# Designing a minibinder for a plant uroporphyrinogen III synthase domain

An exposed protein strand poses a two-part chemical problem: its backbone offers hydrogen bonds, while its side chains mix greasy and charged groups that a partner must also accommodate. Here an 80-residue minibinder meets such strands, and the neighboring helices and loops, on a tetrapyrrole biosynthesis uroporphyrinogen III synthase domain-containing protein from flowering plants (Mesangiospermae). Every structure and outcome below is computed, and none is measured.

Target sequence: MLCVNYNRIRVLVPSIATPLSLVESLGFGFGRKVLCPVPIVIGLDEPPVVPDFLEALSLKDWVPVKVSAYETRWAGPNCAAPFLEKLRMEGLDAIVFTSTAEVQGLLKSLSELGFDWEMVRKRWPGLVVAAHGPVTAAGANSLGVSVDVVSSRFGSFEGVVEALMFKLGYQ

Starting binder: MPRDRLVMDTEPTDDPDTPDIVISAVDPDGERRELARMRAKSPSAARELQEHFDADPGIVVAILRDDGDPPIVIEPIPDD

Each variant applies mutations to the baseline, the best binder so far, and is compared with it.

1. Let's talk about V61K+V73Q. It is predicted to hurt binding. On the binder's strands, Lys61 loses valine's contact with target Pro37, and Gln73 keeps the backbone hydrogen bond to target Leu12 but loses Leu22. Both put polar groups against greasy surfaces, a plausible cost.

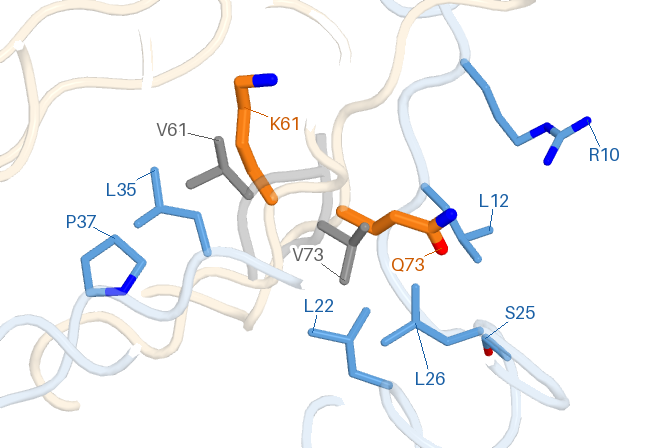
V73Q and V61K near target Leu12, Leu22, Leu26, Leu35 and Pro37, with old side chains gray, new ones orange and target residues blue. In every panel, a dashed line is a polar contact in that particular model; only those that persist from model to model count as bonds in the text.

2. Predicted binding with P2N+D56Y+D69Y+I72L holds. Binder Asn2 preserves a backbone hydrogen bond to target Asn7, and the new loop tyrosines settle against target Lys33, His132 and Gly155. Binder Leu72, however, only grazes target Val11 and Val13, where isoleucine packed. Gains and losses may cancel, and the baseline stays.

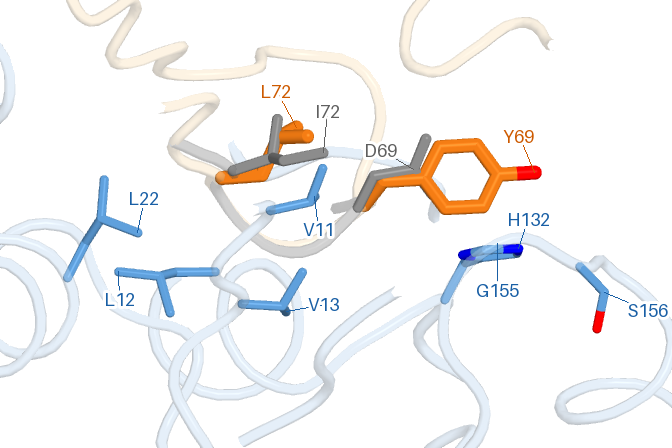
I72L and D69Y with target Val11, Val13, His132 and Gly155.

3. The thing to know about L49P+E75S is that it greatly weakens the modelled interaction. No reliable bound arrangement emerges. Proline could disrupt the binder helix where Leu49 covered target Leu35, Pro37 and Val67, and serine cannot replace binder Glu75's salt bridges to target Arg10 and Arg32.

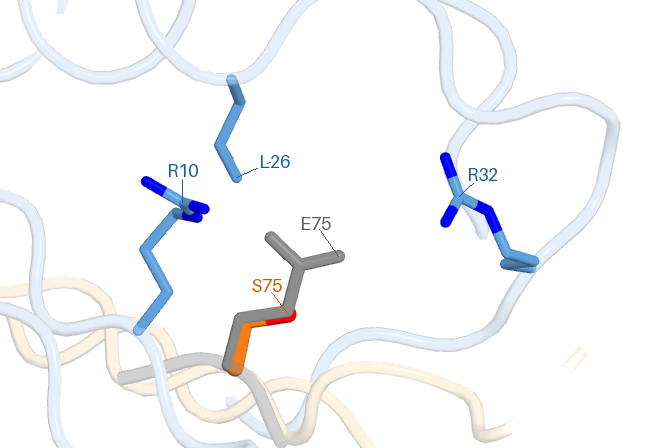
E75S with target Arg10, Leu26 and Arg32.

4. According to the prediction, the K41A+L49I+I72V+I77L variant binds worse than the baseline. Binder Ala41 loses target Ile40 and Ser68, Ile49 loses target Leu35 and Pro37, and Val72 loses target Val11, while Leu77 keeps isoleucine's contacts. Thinner packing may explain the drop, though no single mutation can be blamed.

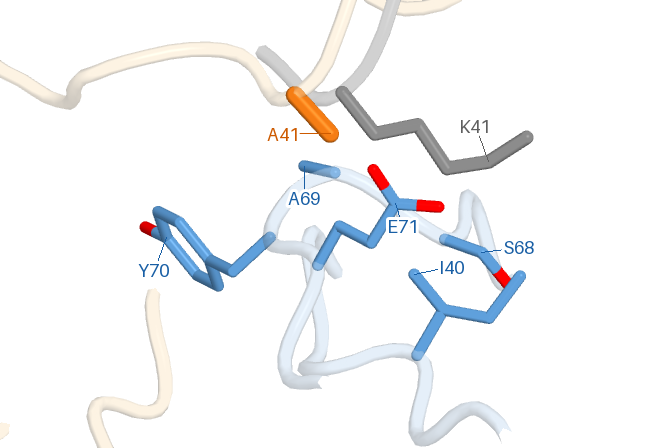
K41A with target Ile40, Ser68, Ala69, Tyr70 and Glu71.

5. Bearing L6V+V73A, the binder is predicted to bind more strongly. Both strand residues shrink without losing partners: binder Val6 still meets target Ile9, and Ala73 still meets target Leu12, Leu22 and Leu26. Smaller side chains may let the strands sit more comfortably, though the contacts barely explain the gain. This becomes the baseline.

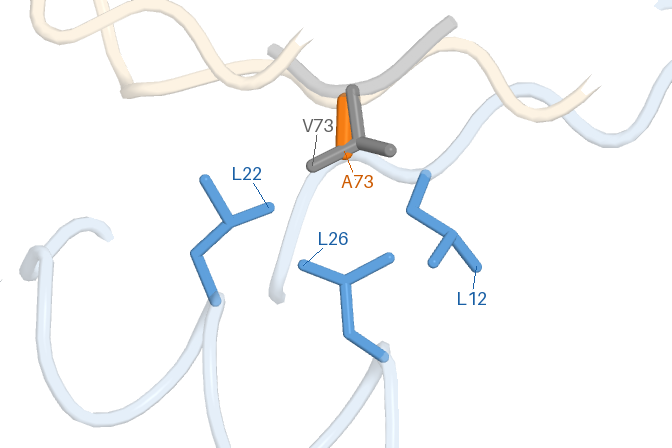
V73A with target Leu12, Leu22 and Leu26.

6. In this model, K41R+I77L appears to leave the binder no better or worse at binding. Its loop residue Arg41 adds a hydrogen bond to the backbone of target Ser68, and Leu77 adds packing on target Arg10. The salt bridge from binder Asp79 to target Arg8 disappears, perhaps offsetting these additions. Neither mutation is kept.

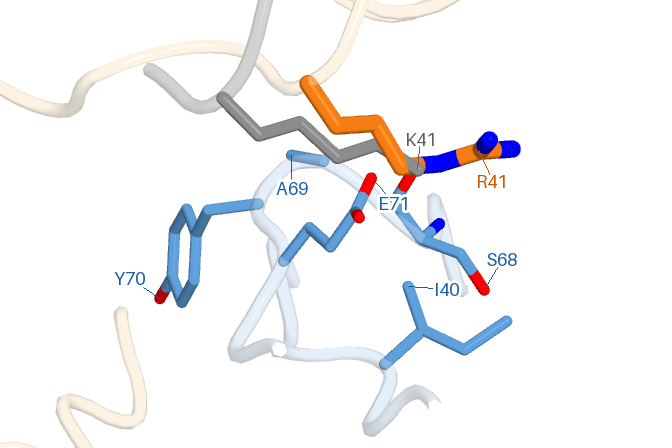
K41R with target Ser68, Ala69, Tyr70 and Glu71.

7. Let's talk about V6W+V61E. It hurts predicted binding badly. Binder Trp6 still touches target Ile9, but the nearby N-terminus loses its hydrogen bonds from Pro2 and Arg3 to target Asn7 and Arg8. Binder Glu61 loses target Pro37 and puts a charge beside Leu35. Crowding, misplaced charge or both could be responsible.

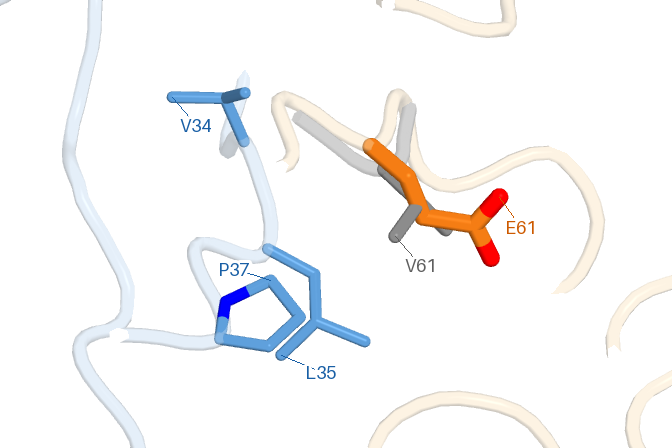
V61E with target Val34, Leu35 and Pro37.

8. Predicted binding with L35N+A62M+G68V+I72A worsens sharply. Binder Met62 reaches into a hydrophobic patch that includes target Leu22, Leu26 and Phe53. But binder Asn35 and Ala72 give up firm packing around target Val11, Val68 finds no stable partner, and several N-terminal hydrogen bonds vanish. New contacts in one place are no guarantee of a better interface.

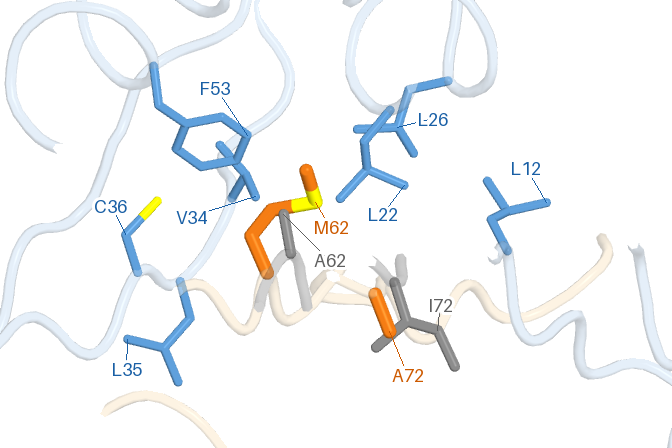
A62M and I72A with target Leu12, Leu22, Leu26, Val34 and Phe53.

9. The thing to know about V61I+D69E is that it leaves the modelled interaction essentially alone. Binder Ile61 stays hydrophobic, touching target Pro37 though no longer Leu35. In the loop, binder Glu69 only brushes the target, as aspartate did. These conservative changes are not carried forward.

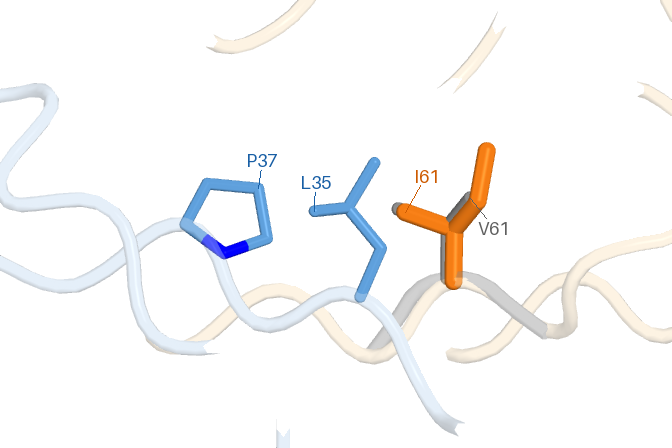
V61I with target Leu35 and Pro37.

10. According to the prediction, the M38L+K41R variant binds about as well as the baseline. On its strand, binder Leu38 covers target Pro37 and Tyr70 just as methionine did. Binder Arg41 again hydrogen-bonds to the backbone of target Ser68, without a net benefit. The baseline stands.

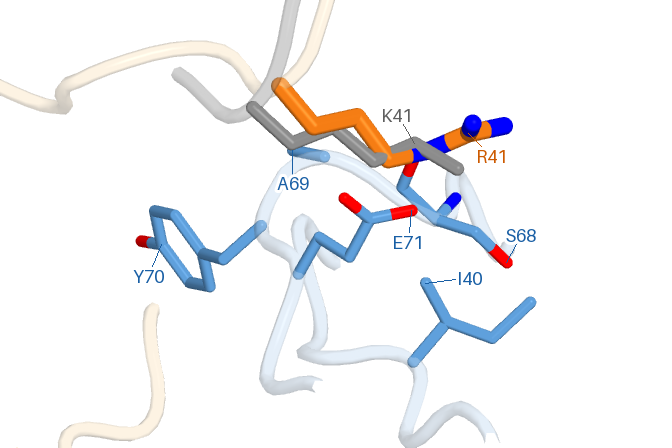
K41R beside target Ile40, Ser68, Ala69, Tyr70 and Glu71.

11. Bearing K41L+V61I, the binder is expected to bind less strongly. Its Ile61 retains both of valine's partners. Its Leu41 keeps the backbone hydrogen bond to target Ala69 and gains Ile40, but stops packing on Ser68 and Ala69. A long, positive side chain may better suit this spot beside target Glu71, although the mutation is not tested alone.

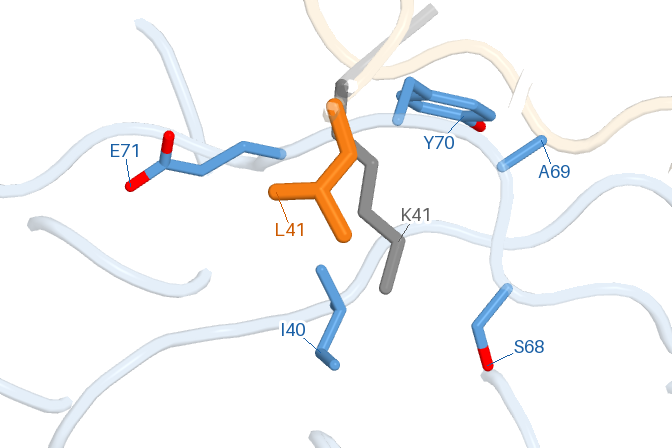
K41L with target Ile40, Ser68, Ala69, Tyr70 and Glu71.

12. In this model, L64M+I77L appears to leave the binder worse at binding. Its loop residue Met64 keeps leucine's contacts with target Pro19, Val38, Val50 and Phe53 and adds Val49. Binder Leu77 again gains target Arg10 as the Asp79 salt bridge goes. That exchange also occurred in neutral variant 6, so the contacts leave this decline unexplained.

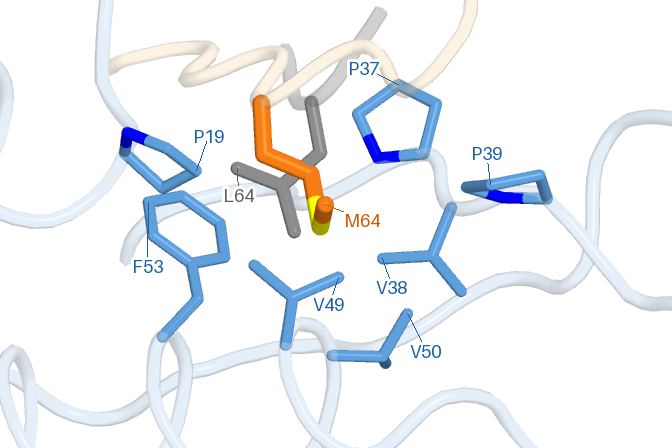
L64M with target Pro19, Val38, Val49, Val50 and Phe53.

13. Let's talk about L64F+E75W. It doesn't appreciably change predicted binding. Binder Phe64 occupies much the same patch as leucine. Binder Trp75 trades the salt bridges to target Arg10 and Arg32 for packing on Arg10, Leu12 and Leu26, while Ala73 loses some of its own packing. Aromatic surface may compensate for lost charge pairing, but the baseline stays.

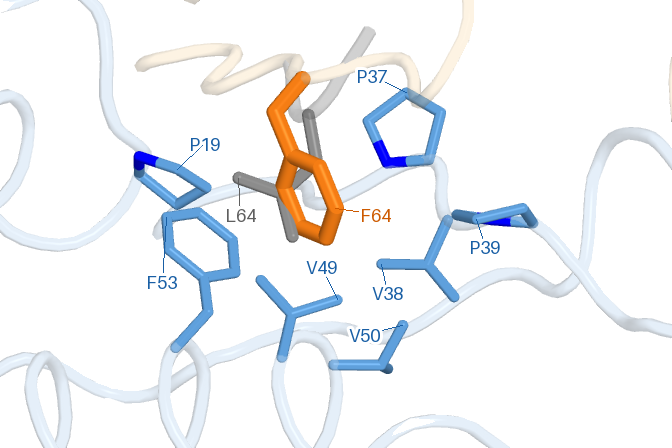
L64F with target Pro19, Pro39, Val49, Val50 and Phe53.

14. Predicted binding with E48D+V60I worsens greatly. Binder Asp48 scarcely reaches target Val67, where glutamate packed, and aspartate is less suited to a helix. Binder Ile60 keeps valine's contacts with target Val34 and Trp62 and its backbone bond to Leu35. The extra bulk might strain the fit, but the contacts do not account for so large a drop.

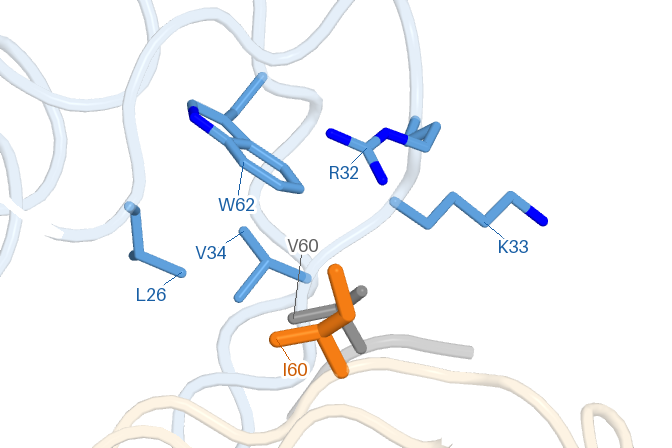
V60I with target Lys33, Val34 and Trp62.

15. The thing to know about K41R+L64E is that it strengthens the modelled interaction. Binder Arg41 bonds to the backbone of target Ser68 and packs on Ile40. Binder Glu64 touches only target Val49 and Phe53, while Ala45, His52 and Arg65 gain contacts along the target's Val67 to Tyr70 stretch. Earlier K41R variants were neutral, which hints at a role for Glu64, though a charge on this greasy patch offers no obvious explanation. The pair joins the baseline.

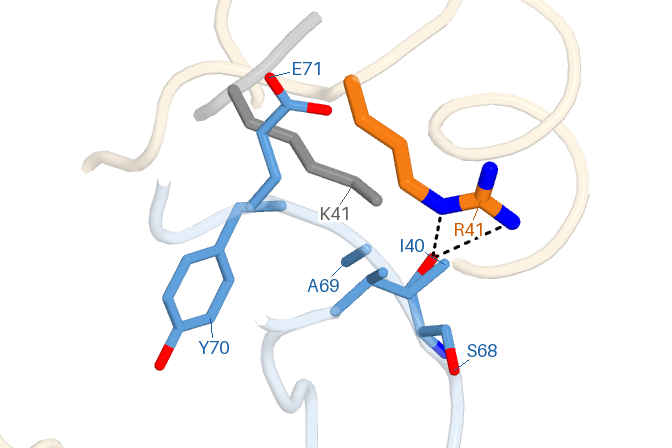
K41R against target Ile40, Ser68, Ala69, Tyr70 and Glu71.

16. According to the prediction, the D4H+V6K+L49I+I59Y variant binds better than the baseline. Binder His4 extends backbone pairing from target Asn7 to Arg8 and Ile9, and Met1 now engages Ile9 and Val11 as Lys6 pulls back. Binder Tyr59 adds target Val65, while Ile49 gives up target Leu35. The rearranged N-terminus and broader aromatic contact are both plausible contributors. All four mutations are kept.

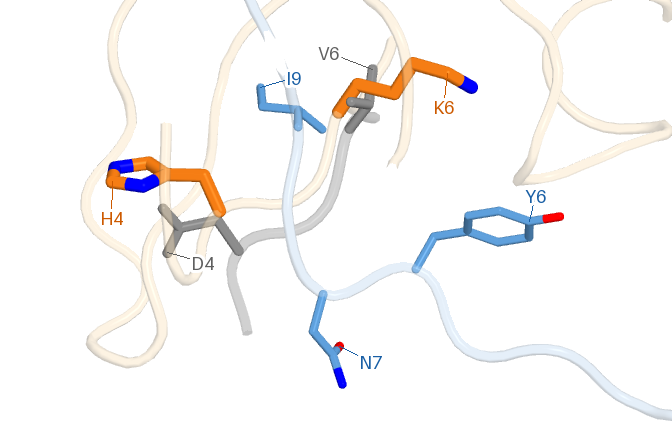
D4H and V6K with target Tyr6, Asn7 and Ile9.

17. Bearing Y59F+E75V, the binder is predicted to bind less strongly. Without the hydroxyl, its Phe59 retains target Leu35 but loses Lys33, Val34 and Val65. Binder Val75 forfeits the arginine salt bridges and packs only on target Leu12, perhaps too little to compensate as tryptophan might have. Binder Met1 also lets go of the target.

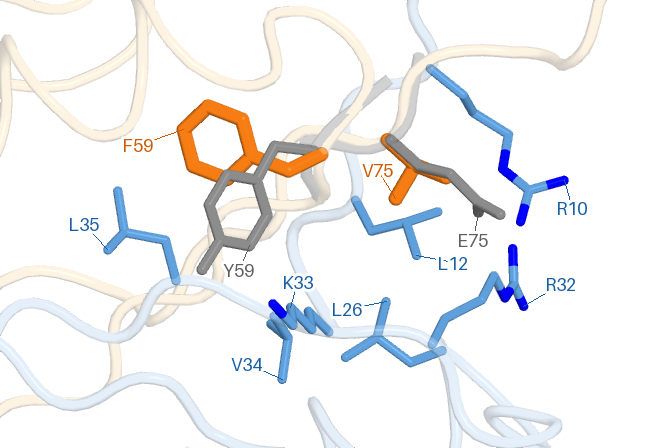
Y59F and E75V with target Arg10, Leu12, Arg32, Lys33, Val34 and Leu35.

18. In this model, R65D+D79A appears to leave the binder far worse at binding. The complex has no dependable placement. Binder Arg65 had packed on target Tyr70, and Asp79 had held target Asn5 and Asn7. Placing aspartate between binder Glu64 and Asp66 may concentrate too much negative charge, while alanine removes a polar side chain from the tail.

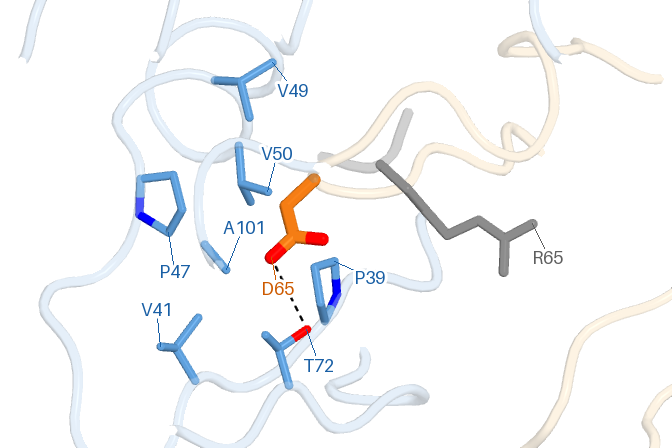
R65D with target Pro39, Val41, Pro47, Val49 and Val50.

The best design overall is variant 16, which differs from the start by D4H+L6K+K41R+L49I+I59Y+L64E+V73A. It is predicted to bind far better than the starting binder, with a confidently modelled interface.

Final binder: MPRHRKVMDTEPTDDPDTPDIVISAVDPDGERRELARMRARSPSAAREIQEHFDADPGYVVAIERDDGDPPIAIEPIPDD

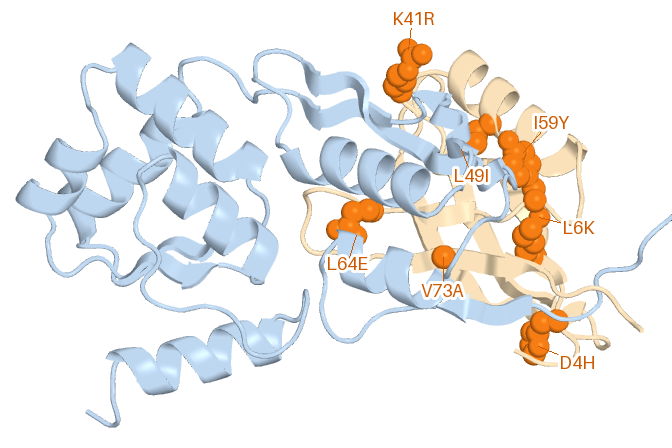
The final complex, with the target pale blue, the binder pale orange and side chains that differ from the start as orange spheres.

So what does this target want? The predictions favor a framework of backbone hydrogen bonds: binder positions 1, 3, 4, 73, 75, 77 and 79 along target Asn5 to Leu12, positions 60 and 62 at target Leu35, and position 41 at target Ala69.

Around that framework, they favor hydrophobic binder residues at 35 and 72 against target Val11, at 38 and 49 against Pro37, and at 61 against Leu35. Small alanine suits 73, tyrosine suits 59, and a long, positive side chain suits 41. Glu75 complements target Arg10 and Arg32, although a tryptophan variant holds level. Glu48, Val60, Arg65 and Asp79 are worth preserving, and the best design carries glutamate at 64 despite its greasy surroundings.

The predictions disfavor variants with charge at 61, proline in the helix, tryptophan at 6, small residues at 72 or 75, or aspartate at 48 or 65. Since every mutation came with others, these preferences remain inferences from combinations.